Designing a minibinder against a Kribbella MerR regulator

This site on the DNA-binding transcriptional MerR regulator from Kribbella poses a problem of mixed chemistry. Isoleucine, valine and aromatic side chains lie beside charged residues and a stretch of exposed loop backbone, so a binder has to cover greasy surface while finding partners for any polar groups it takes out of water. All structures and outcomes below are computed, so the effects on binding, however reasonable they look, are predictions and have not been measured.

Target sequence: MLEVNERGISIAEAAERTGVSVHTLRYYERAGLVVTTVDRTAGGRRRYRQIDLDWIKICTKFRATGMPIRTIRQYAELVLAGRGNEKDRLELLEAHRSDVLTQLAELQESLELIDHKIDVYRGRMEAGDADQLWAPRA

Starting binder, 64 residues: MTLEESAQFYIGLVRKADTAARRDFLINFALEFLAMNGMRGDSPQFKRLERELEEAAREAAARR

Predicted structure:
């Protein structure tokens, strides 16, 4: 794999390398998530270095967990500040863990509803209602 | 190994960094990147790379 040199790569190349869209990269920048400070050419075009790409991948992983953009930004600011604030990072992660557990409970409730509906249809098929289920074929 | 290669890249950046604050940031960032990409913090690999990052910082400080 080619190493991203000190000069950096274009936003299009960065999108390809990170697996997100150009639109998403611009959104991350507007939202204040790109704390690594993306360089720009004299003409104003963004130059992404390896540290920027690695950070974008981290942000994307956090978004995939459902973490709010504001929380990701708070976490990013703690990382930018350097070592020594690990307790603050832990607190943000534990709060998000609680939110994820709530979502898990909601999904489990949804699954129970679906399982109930499945049981209802299985009951109809076992009671000989197959013609009603397949009526157009009769 | 992509994570090992990334770690070596960050070790190189720490060696080149001019200030203690910059070196501390790079160590912190590298360790966050490794952990987020699945390297367990209690693993021998993580502990070795942590030591290498810190050694690179000490070497860079000694040259300044």
């Amino acid at each position: 794999m080619l190493e991203v040199n000190e000069r950096g790569i274009s936003i299009a190349e960065a999108a390809e390398r990170t697996g997100v869209s150009v639109h998403t990269l611009r959104y991350y920048e507007r939202a204040g998530l790109v704390v690594t400070t993306v360089d720009r050419t004299a003409g104003g075009r963004r130059r992404y270095r390896q540290i920027d790409l690695d950070w974008i991948k981290i942000c994307t992983k956090f978004r995939a967990t459902g973490m709010p953009i504001r929380t990701i930004r708070q976490y990013a600011e703690l990382v930018l500040a350097g070592r020594g604030n690990e307790k603050d990072r832990l607190e943000l992660l534990e709060a998000h863990r609680s939110d994820v557990l709530t979502q898990l409970a909601e999904l489990q409730e949804s699954l129970e509803l679906i399982d109930h509906k499945i049981d209802v249809y299985r009951g109809r098929m076992e009671a000989g209602d197959a013609d009603q289920l397949w009526a157009p074929r009769a | 190994m992509t994570l090992e290669e990334s770690a070596q890249f960050y070790i190189g950046l720490v060696r080149k960094a001019d200030t203690a604050a910059r070196r501390d940031f790079l160590i912190n960032f590298a360790l966050e990147f490794l952990a987020m990409n699945g390297m367990r913090g209690d693993s021998p690999q993580f502990k070795r790379l942590e030591r290498e990052l810190e050694e690179a910082a000490r070497e860079a400080a000694a040259r300044r």

Most of the starting interface comes from the binder's helix 2, with smaller contributions from helices 1 and 3. Each design is made from, and compared with, the best one so far, which I call the reference.

Design 1 combines Asp24→His, Phe25→Leu and Met36→Tyr in helix 2. Asp24 forms a salt bridge with target Arg83 and hydrogen bonds to its backbone, Phe25 rests on target Ile51 and Leu80, and Met36 lies against target Ile58, Lys61 and Phe62. The combination ranks far worse. No reliable complex is modelled, so the lost charge cannot be separated from the two changes in shape.

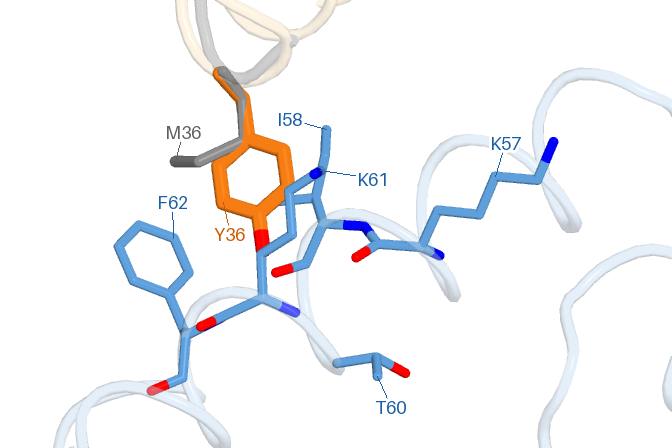
Met36→Tyr laid onto the reference pose near target Ile58, Lys61 and Phe62, with the old side chain gray, the new one orange and target residues blue. In every panel, a dashed line is a polar contact in that particular model; a bond that most other predictions lack is treated as absent in the text.

Design 2 makes Thr2→Met, Asn28→Phe and Glu32→Val. Thr2, in a loop, grazes target Met1. In helix 2, Asn28 hydrogen bonds to the target's Val79 backbone and Arg89 while touching Gly82 and Arg83. Glu32 contacts target Tyr75 and Val79, hydrogen bonds to that tyrosine and pairs with Arg89. These edits are predicted to be very damaging, and the binder cannot be placed with confidence. A phenyl ring cannot replace the hydrogen bonds of Asn28, which may be part of the cause.

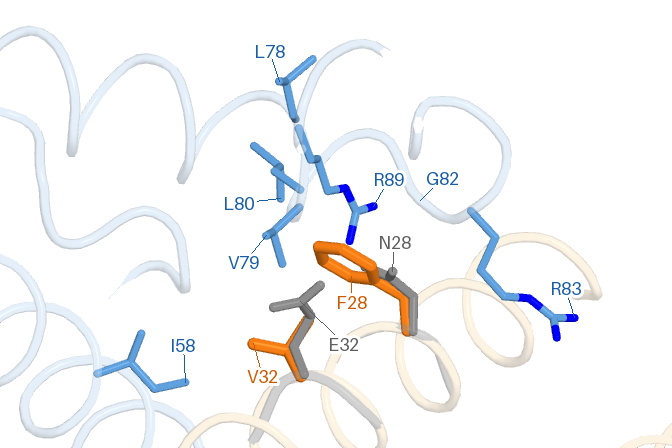
Asn28→Phe and Glu32→Val overlaid on the reference pose, with target Val79, Gly82, Arg83 and Arg89.

Design 3 carries Tyr10→Phe, Asp24→Ser and Phe25→Tyr. Tyr10, in helix 1, leans on target Ile51 and hydrogen bonds to target Asp54, while Asp24 and Phe25 meet the target's Arg83, Ile51 and Leu80. The set is expected to hurt badly and yields no dependable pose. It removes a bonding hydroxyl and a charge and adds a hydroxyl at a nonpolar contact, any of which could be costly.

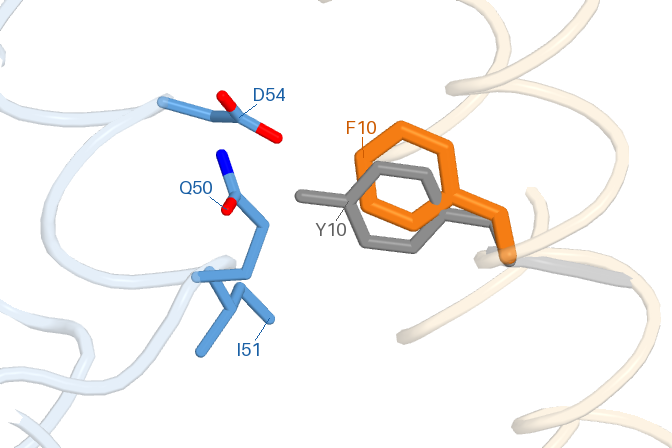
Tyr10→Phe superimposed on the reference pose beside target Gln50, Ile51 and Asp54.

Design 4 has one edit, Asn28→Ser, at the residue that bonds to the target's Val79 backbone and Arg89. It ranks far better and becomes the reference. Serine keeps both hydrogen bonds and the Gly82 contact but no longer touches Arg83, and binder Phe29 now reaches target Val79. The shorter side chain probably does the same polar job while letting the helix settle more comfortably.

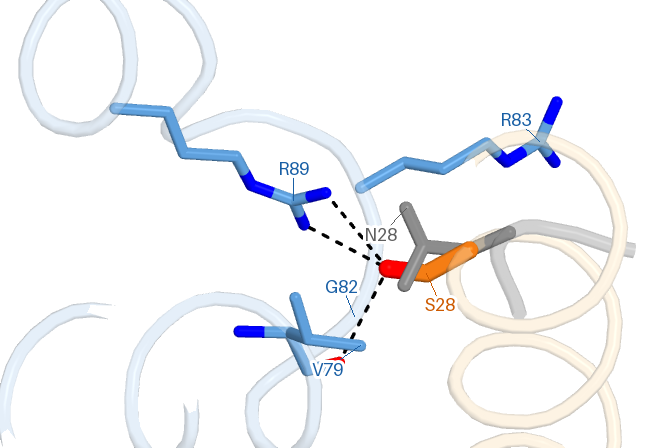
Asn28→Ser with target Val79, Gly82, Arg83 and Arg89.

Design 5 brings Lys16→Met, Phe29→Arg and Glu32→Asp. Lys16, in helix 1, pairs with target Glu6. Phe29, in helix 2, sits among target Thr36, Ile51, Asp54, Trp55 and Val79, and Glu32 bonds to target Tyr75 and Arg89. The result is predicted to be strongly deleterious, with no trustworthy pose. I suspect the charge placed in Phe29's largely hydrophobic surroundings, although that edit is not isolated.

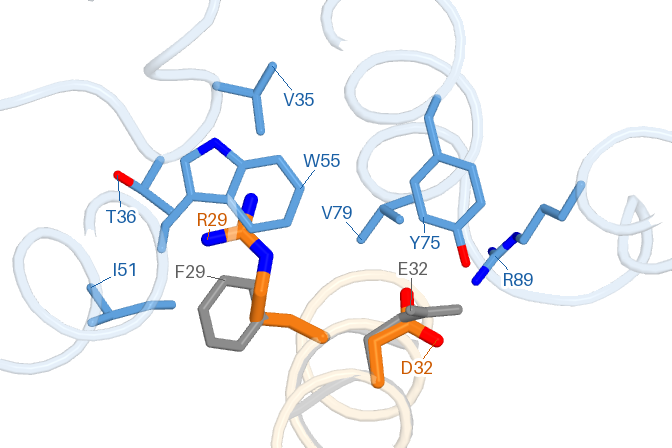
Phe29→Arg and Glu32→Asp laid onto the reference pose, with target Ile51, Trp55, Tyr75 and Arg89.

Design 6 introduces Asp24→Phe, Glu32→Phe and Phe33→Tyr. The two acids pair with target Arg83 and Arg89, and Phe33, also in helix 2, lies on target Asp54 and Ile58. It ranks far below the reference. Phe24 touches target Ala81, Phe32 covers target Trp55, Ile58, Tyr75 and Val79, and Tyr33 keeps its predecessor's partners. However, both salt bridges disappear, as does Ser28's backbone hydrogen bond to the target. The added hydrophobic contact apparently fails to pay for what it disturbs.

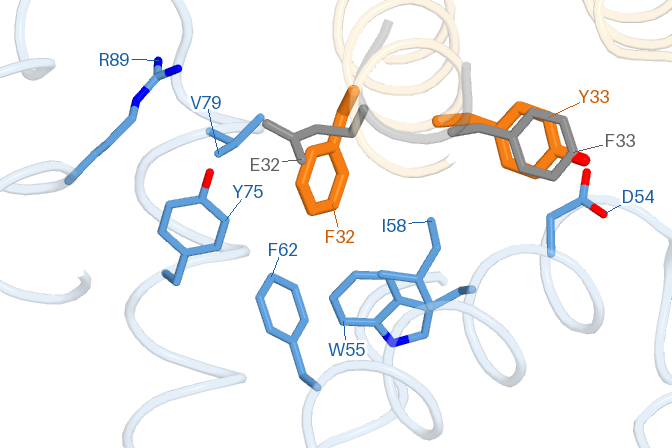
Glu32→Phe and Phe33→Tyr with target Asp54, Trp55, Ile58, Tyr75 and Val79.

Design 7 makes Asp24→Phe alone, replacing a residue that engages both the side chain and backbone of target Arg83. This is expected to hurt severely. No convincing complex emerges, plausibly because a bulky ring beside this loop can make neither polar interaction.

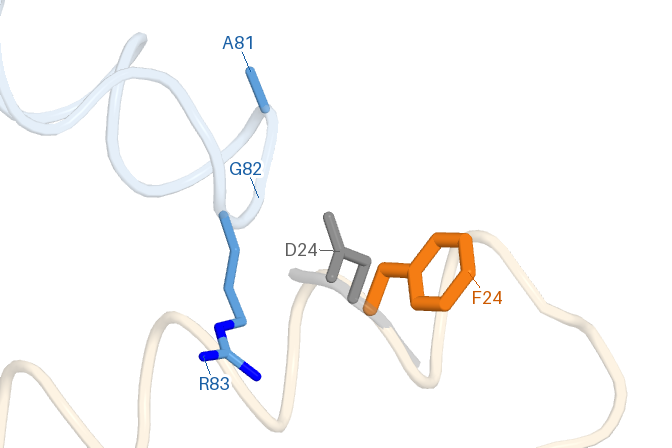
Asp24→Phe beside target Ala81, Gly82 and Arg83.

Design 8 combines Ile27→Val, Glu50→Arg and Glu55→Arg. Ile27, in helix 2, rests against target Arg83, while the two helix 3 glutamates have no consistent target partner. The design ranks worse. Val27 still touches Arg83 and neither new arginine finds a partner, so the contacts do not explain the drop. Making the binder more positive near a target arginine is one possible cause.

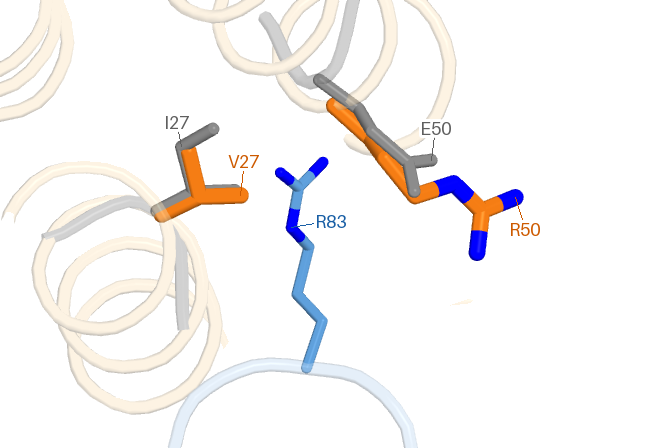
Ile27→Val and Glu50→Arg with target Arg83.

Design 9 makes Glu55→Gln, at a helix 3 position with no lasting target contact. The edit is predicted to be neutral, and the reference stays. Glutamine does not engage the target either, suggesting that this particular negative charge matters little.

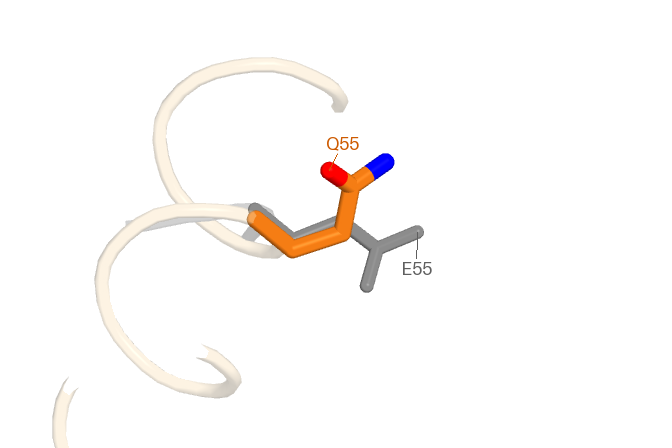
Glu55→Gln, with no target residue close enough to draw.

Design 10 isolates Phe33→Tyr, where the ring lies against target Asp54 and Ile58. It is predicted to be deleterious. Tyrosine keeps both contacts, but binder Phe25 loses a contact it has with target Val79 in the reference. Accommodating the hydroxyl may shift the packing further along the helix.

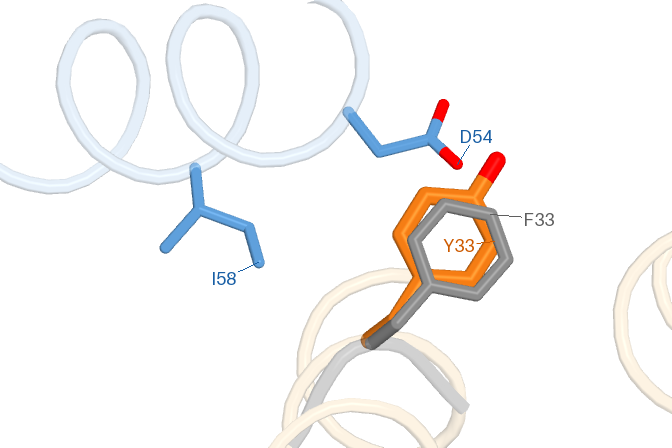
Phe33→Tyr against target Asp54 and Ile58.

Design 11 carries Tyr10→Leu, Phe25→His and Glu54→Lys. Tyr10 bonds to target Asp54, Phe25 covers target Ile51, Val79 and Leu80, and binder Glu54, in helix 3, pairs with target Arg83. It ranks far worse and has no reliable pose. A lost hydrogen bond, a more polar ring and a lysine facing an arginine could all contribute.

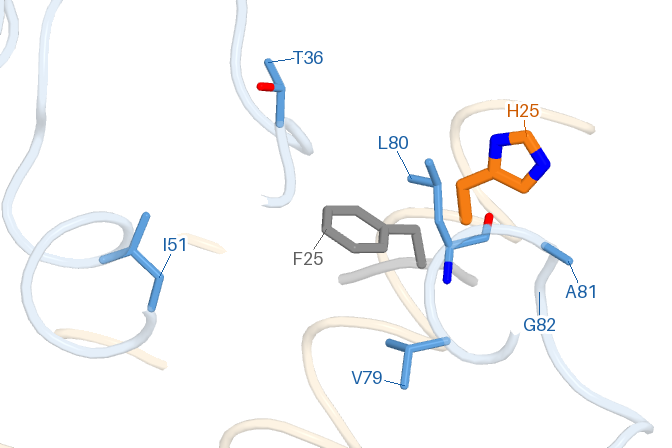
Phe25→His with target Thr36, Ile51, Val79 and Leu80.

Design 12 makes Gln8→Glu, Asp24→Ser and Ile27→Ala. Gln8, in helix 1, has no regular target contact, whereas Asp24 and Ile27 both hold target Arg83. Together the edits are predicted to be highly damaging. Ser24 only brushes target Gly82 and Arg83, Ala27 and Glu8 make no steady contact, and Ser28 loses its hold on the target's Val79 backbone and Gly82. Despite some new packing elsewhere, shortening two neighboring side chains seems to loosen the grip on this loop.

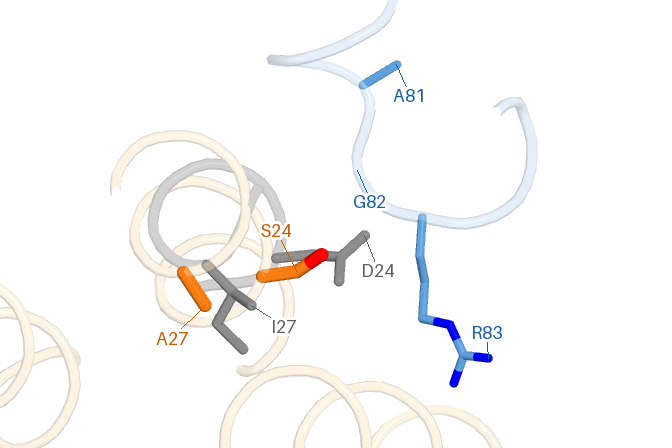
Asp24→Ser and Ile27→Ala near target Ala81, Gly82 and Arg83.

Design 13 combines Ser28→Asn, Phe33→Tyr and Glu54→Val. On the target, Ser28 bonds to Val79 and Arg89, Phe33 touches Asp54 and Ile58, and Glu54 pairs with Arg83. This one ranks far worse. Asn28 and Tyr33 retain those partners, but Val54 has none, and binder Phe25 and Phe29 both come off target Val79. That fits the separate comparisons at positions 28 and 33, with the lost salt bridge perhaps adding to the cost.

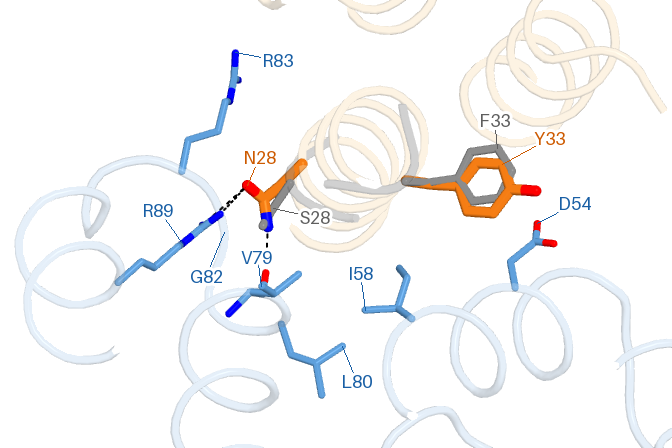
Ser28→Asn and Phe33→Tyr with target Asp54, Ile58, Val79, Arg83 and Arg89.

Design 14 makes Phe29→Tyr, on the ring surrounded by target Thr36, Ile51, Asp54, Trp55 and Val79. That single hydroxyl is expected to hurt greatly, and the binder no longer has a well-defined placement. The pocket probably lacks either the room or a suitable hydrogen-bond partner for it.

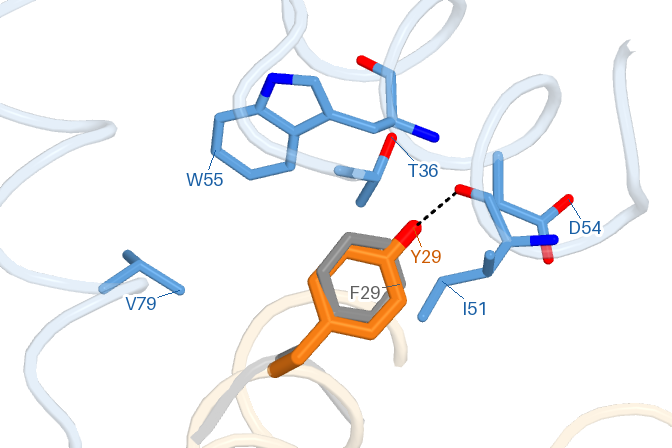
Phe29→Tyr among target Thr36, Ile51, Asp54, Trp55 and Val79.

Design 15 makes Phe25→Leu, where the ring spans target Ile51, Val79 and Leu80. It ranks worse. Leucine reaches only Leu80, and binder Phe29 loses target Thr36. Being hydrophobic seems insufficient here without the breadth of the ring.

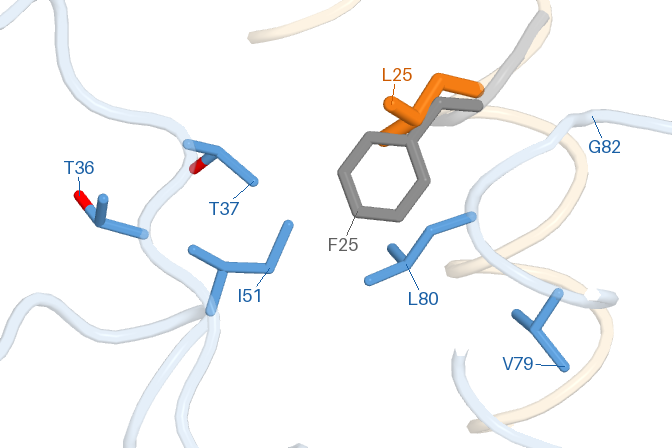
Phe25→Leu with target Thr36, Ile51, Val79 and Leu80.

Design 16 brings Asp24→Ser, Glu32→Val and Glu54→Asp. Binder Asp24 and Glu54 both pair with target Arg83, and Glu32 bonds to target Tyr75 and Arg89. The combination is predicted to be beneficial, and all three edits join Ser28 in the new reference. Ser24 keeps the hydrogen bond to the Arg83 backbone, binder Asp54 keeps a salt bridge to its side chain, and binder Glu50 now pairs with it too. Val32 only skims target Ile58, Tyr75, Val79 and Arg89. Phe25 gains target Thr36, while Phe29 loses target Val79.

No single edit can take the credit. Possibly helix 3 supplies enough charge for Arg83, and valine avoids the cost of partly burying a carboxylate. Ser24 and Val32 both appear in earlier designs that rank far worse, so a poor combination need not condemn each of its members.

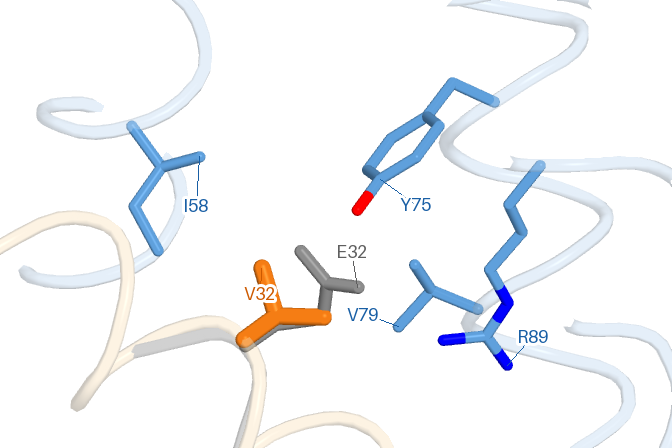
Glu32→Val with target Ile58, Tyr75, Val79 and Arg89.

Design 17 makes Ser28→Lys, replacing the serine that touches target Gly82 and bonds to the Val79 backbone and Arg89. It is predicted to be severely damaging, and no credible pose results. Lysine is probably too long for this spot, and it brings positive charge close to two target arginines.

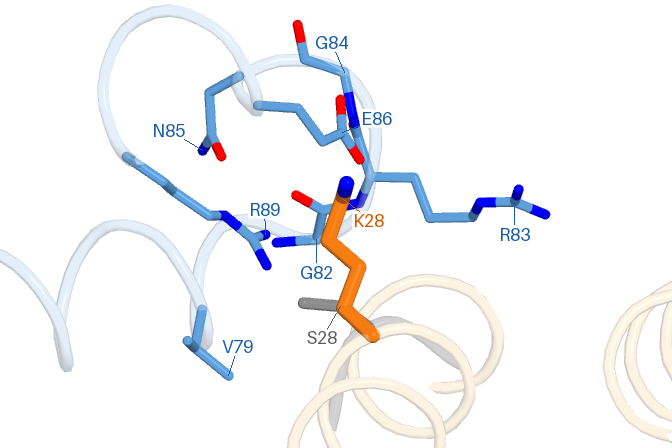
Ser28→Lys overlaid on the reference pose near target Val79, Gly82, Arg83 and Arg89.

Design 18 makes the binder edits Phe33→Leu, Glu50→Arg and Asp54→Leu. Phe33 lies on target Asp54 and Ile58, and both binder acids pair with target Arg83. The design ranks far worse, with no dependable complex to inspect. Removing both of the arginine's charge partners is a likely cause, though losing the ring may also matter.

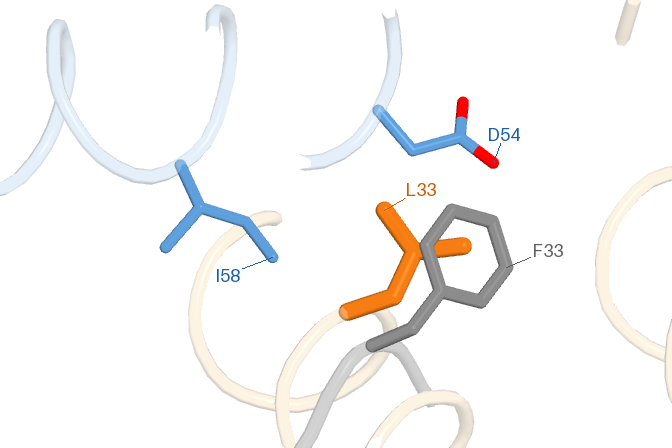
Phe33→Leu beside target Asp54 and Ile58.

Design 19 combines Phe9→Tyr, Asn37→Ser and Glu50→Leu, one in each helix. In the reference, Phe9 rests on target Gln50, Asn37 hydrogen bonds to target Lys61, and Glu50 pairs with target Arg83. These edits are expected to hurt a great deal. None of the new residues holds a target contact, and Phe25 and Phe29 lose some packing. A few contacts appear elsewhere, including binder Leu3 on target Lys61, but they apparently do not compensate.

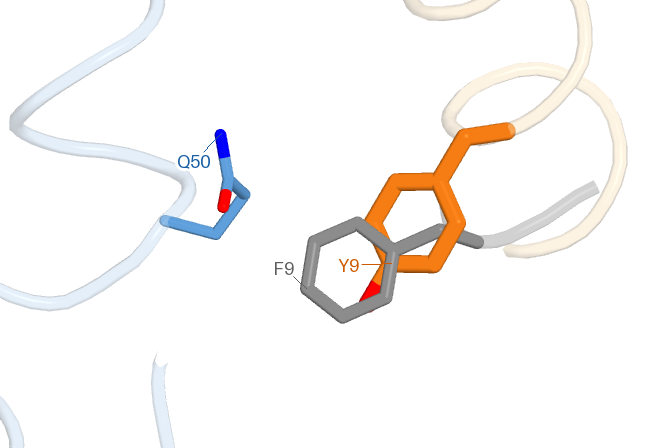
Phe9→Tyr with target Gln50.

The best design overall is design 16, which carries Asp24→Ser, Asn28→Ser, Glu32→Val and Glu54→Asp. It ranks far better than the start, and its interface is predicted with confidence.

Final sequence: MTLEESAQFYIGLVRKADTAARRSFLISFALVFLAMNGMRGDSPQFKRLERELDEAAREAAARR

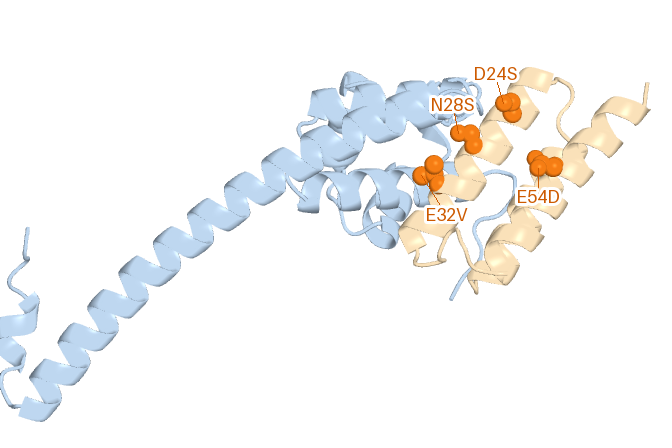
The whole final complex, with the target pale blue, the binder pale orange and side chains that differ from the start as orange spheres.

For this target, the predictions favor a hydrophobic face on helix 2 built from phenylalanines: Phe25 over target Ile51, Val79 and Leu80, Phe29 against target Ile51 and Trp55, and Phe33 on target Asp54 and Ile58. Leucine at 25 and tyrosine at 33 are each expected to hurt, and tyrosine at 29 much more so. Binder Phe9, Tyr10, Ile27, Met36 and Asn37 supply the surrounding contacts and are reasonable to keep, although none is tested alone.

Beside the target loop, the predictions favor small polar side chains that bond to backbone, above all serine at binder position 28, with serine or aspartate at 24 depending on context. The best design also offers target Arg83 acids from binder positions 50 and 54, and manages with valine in place of a salt bridge at 32. The changes predicted to be worth avoiding are bulk at 24 or 28, polar groups on the central rings and, judging mostly from combined edits, positive charge facing the target's Arg83 and Arg89.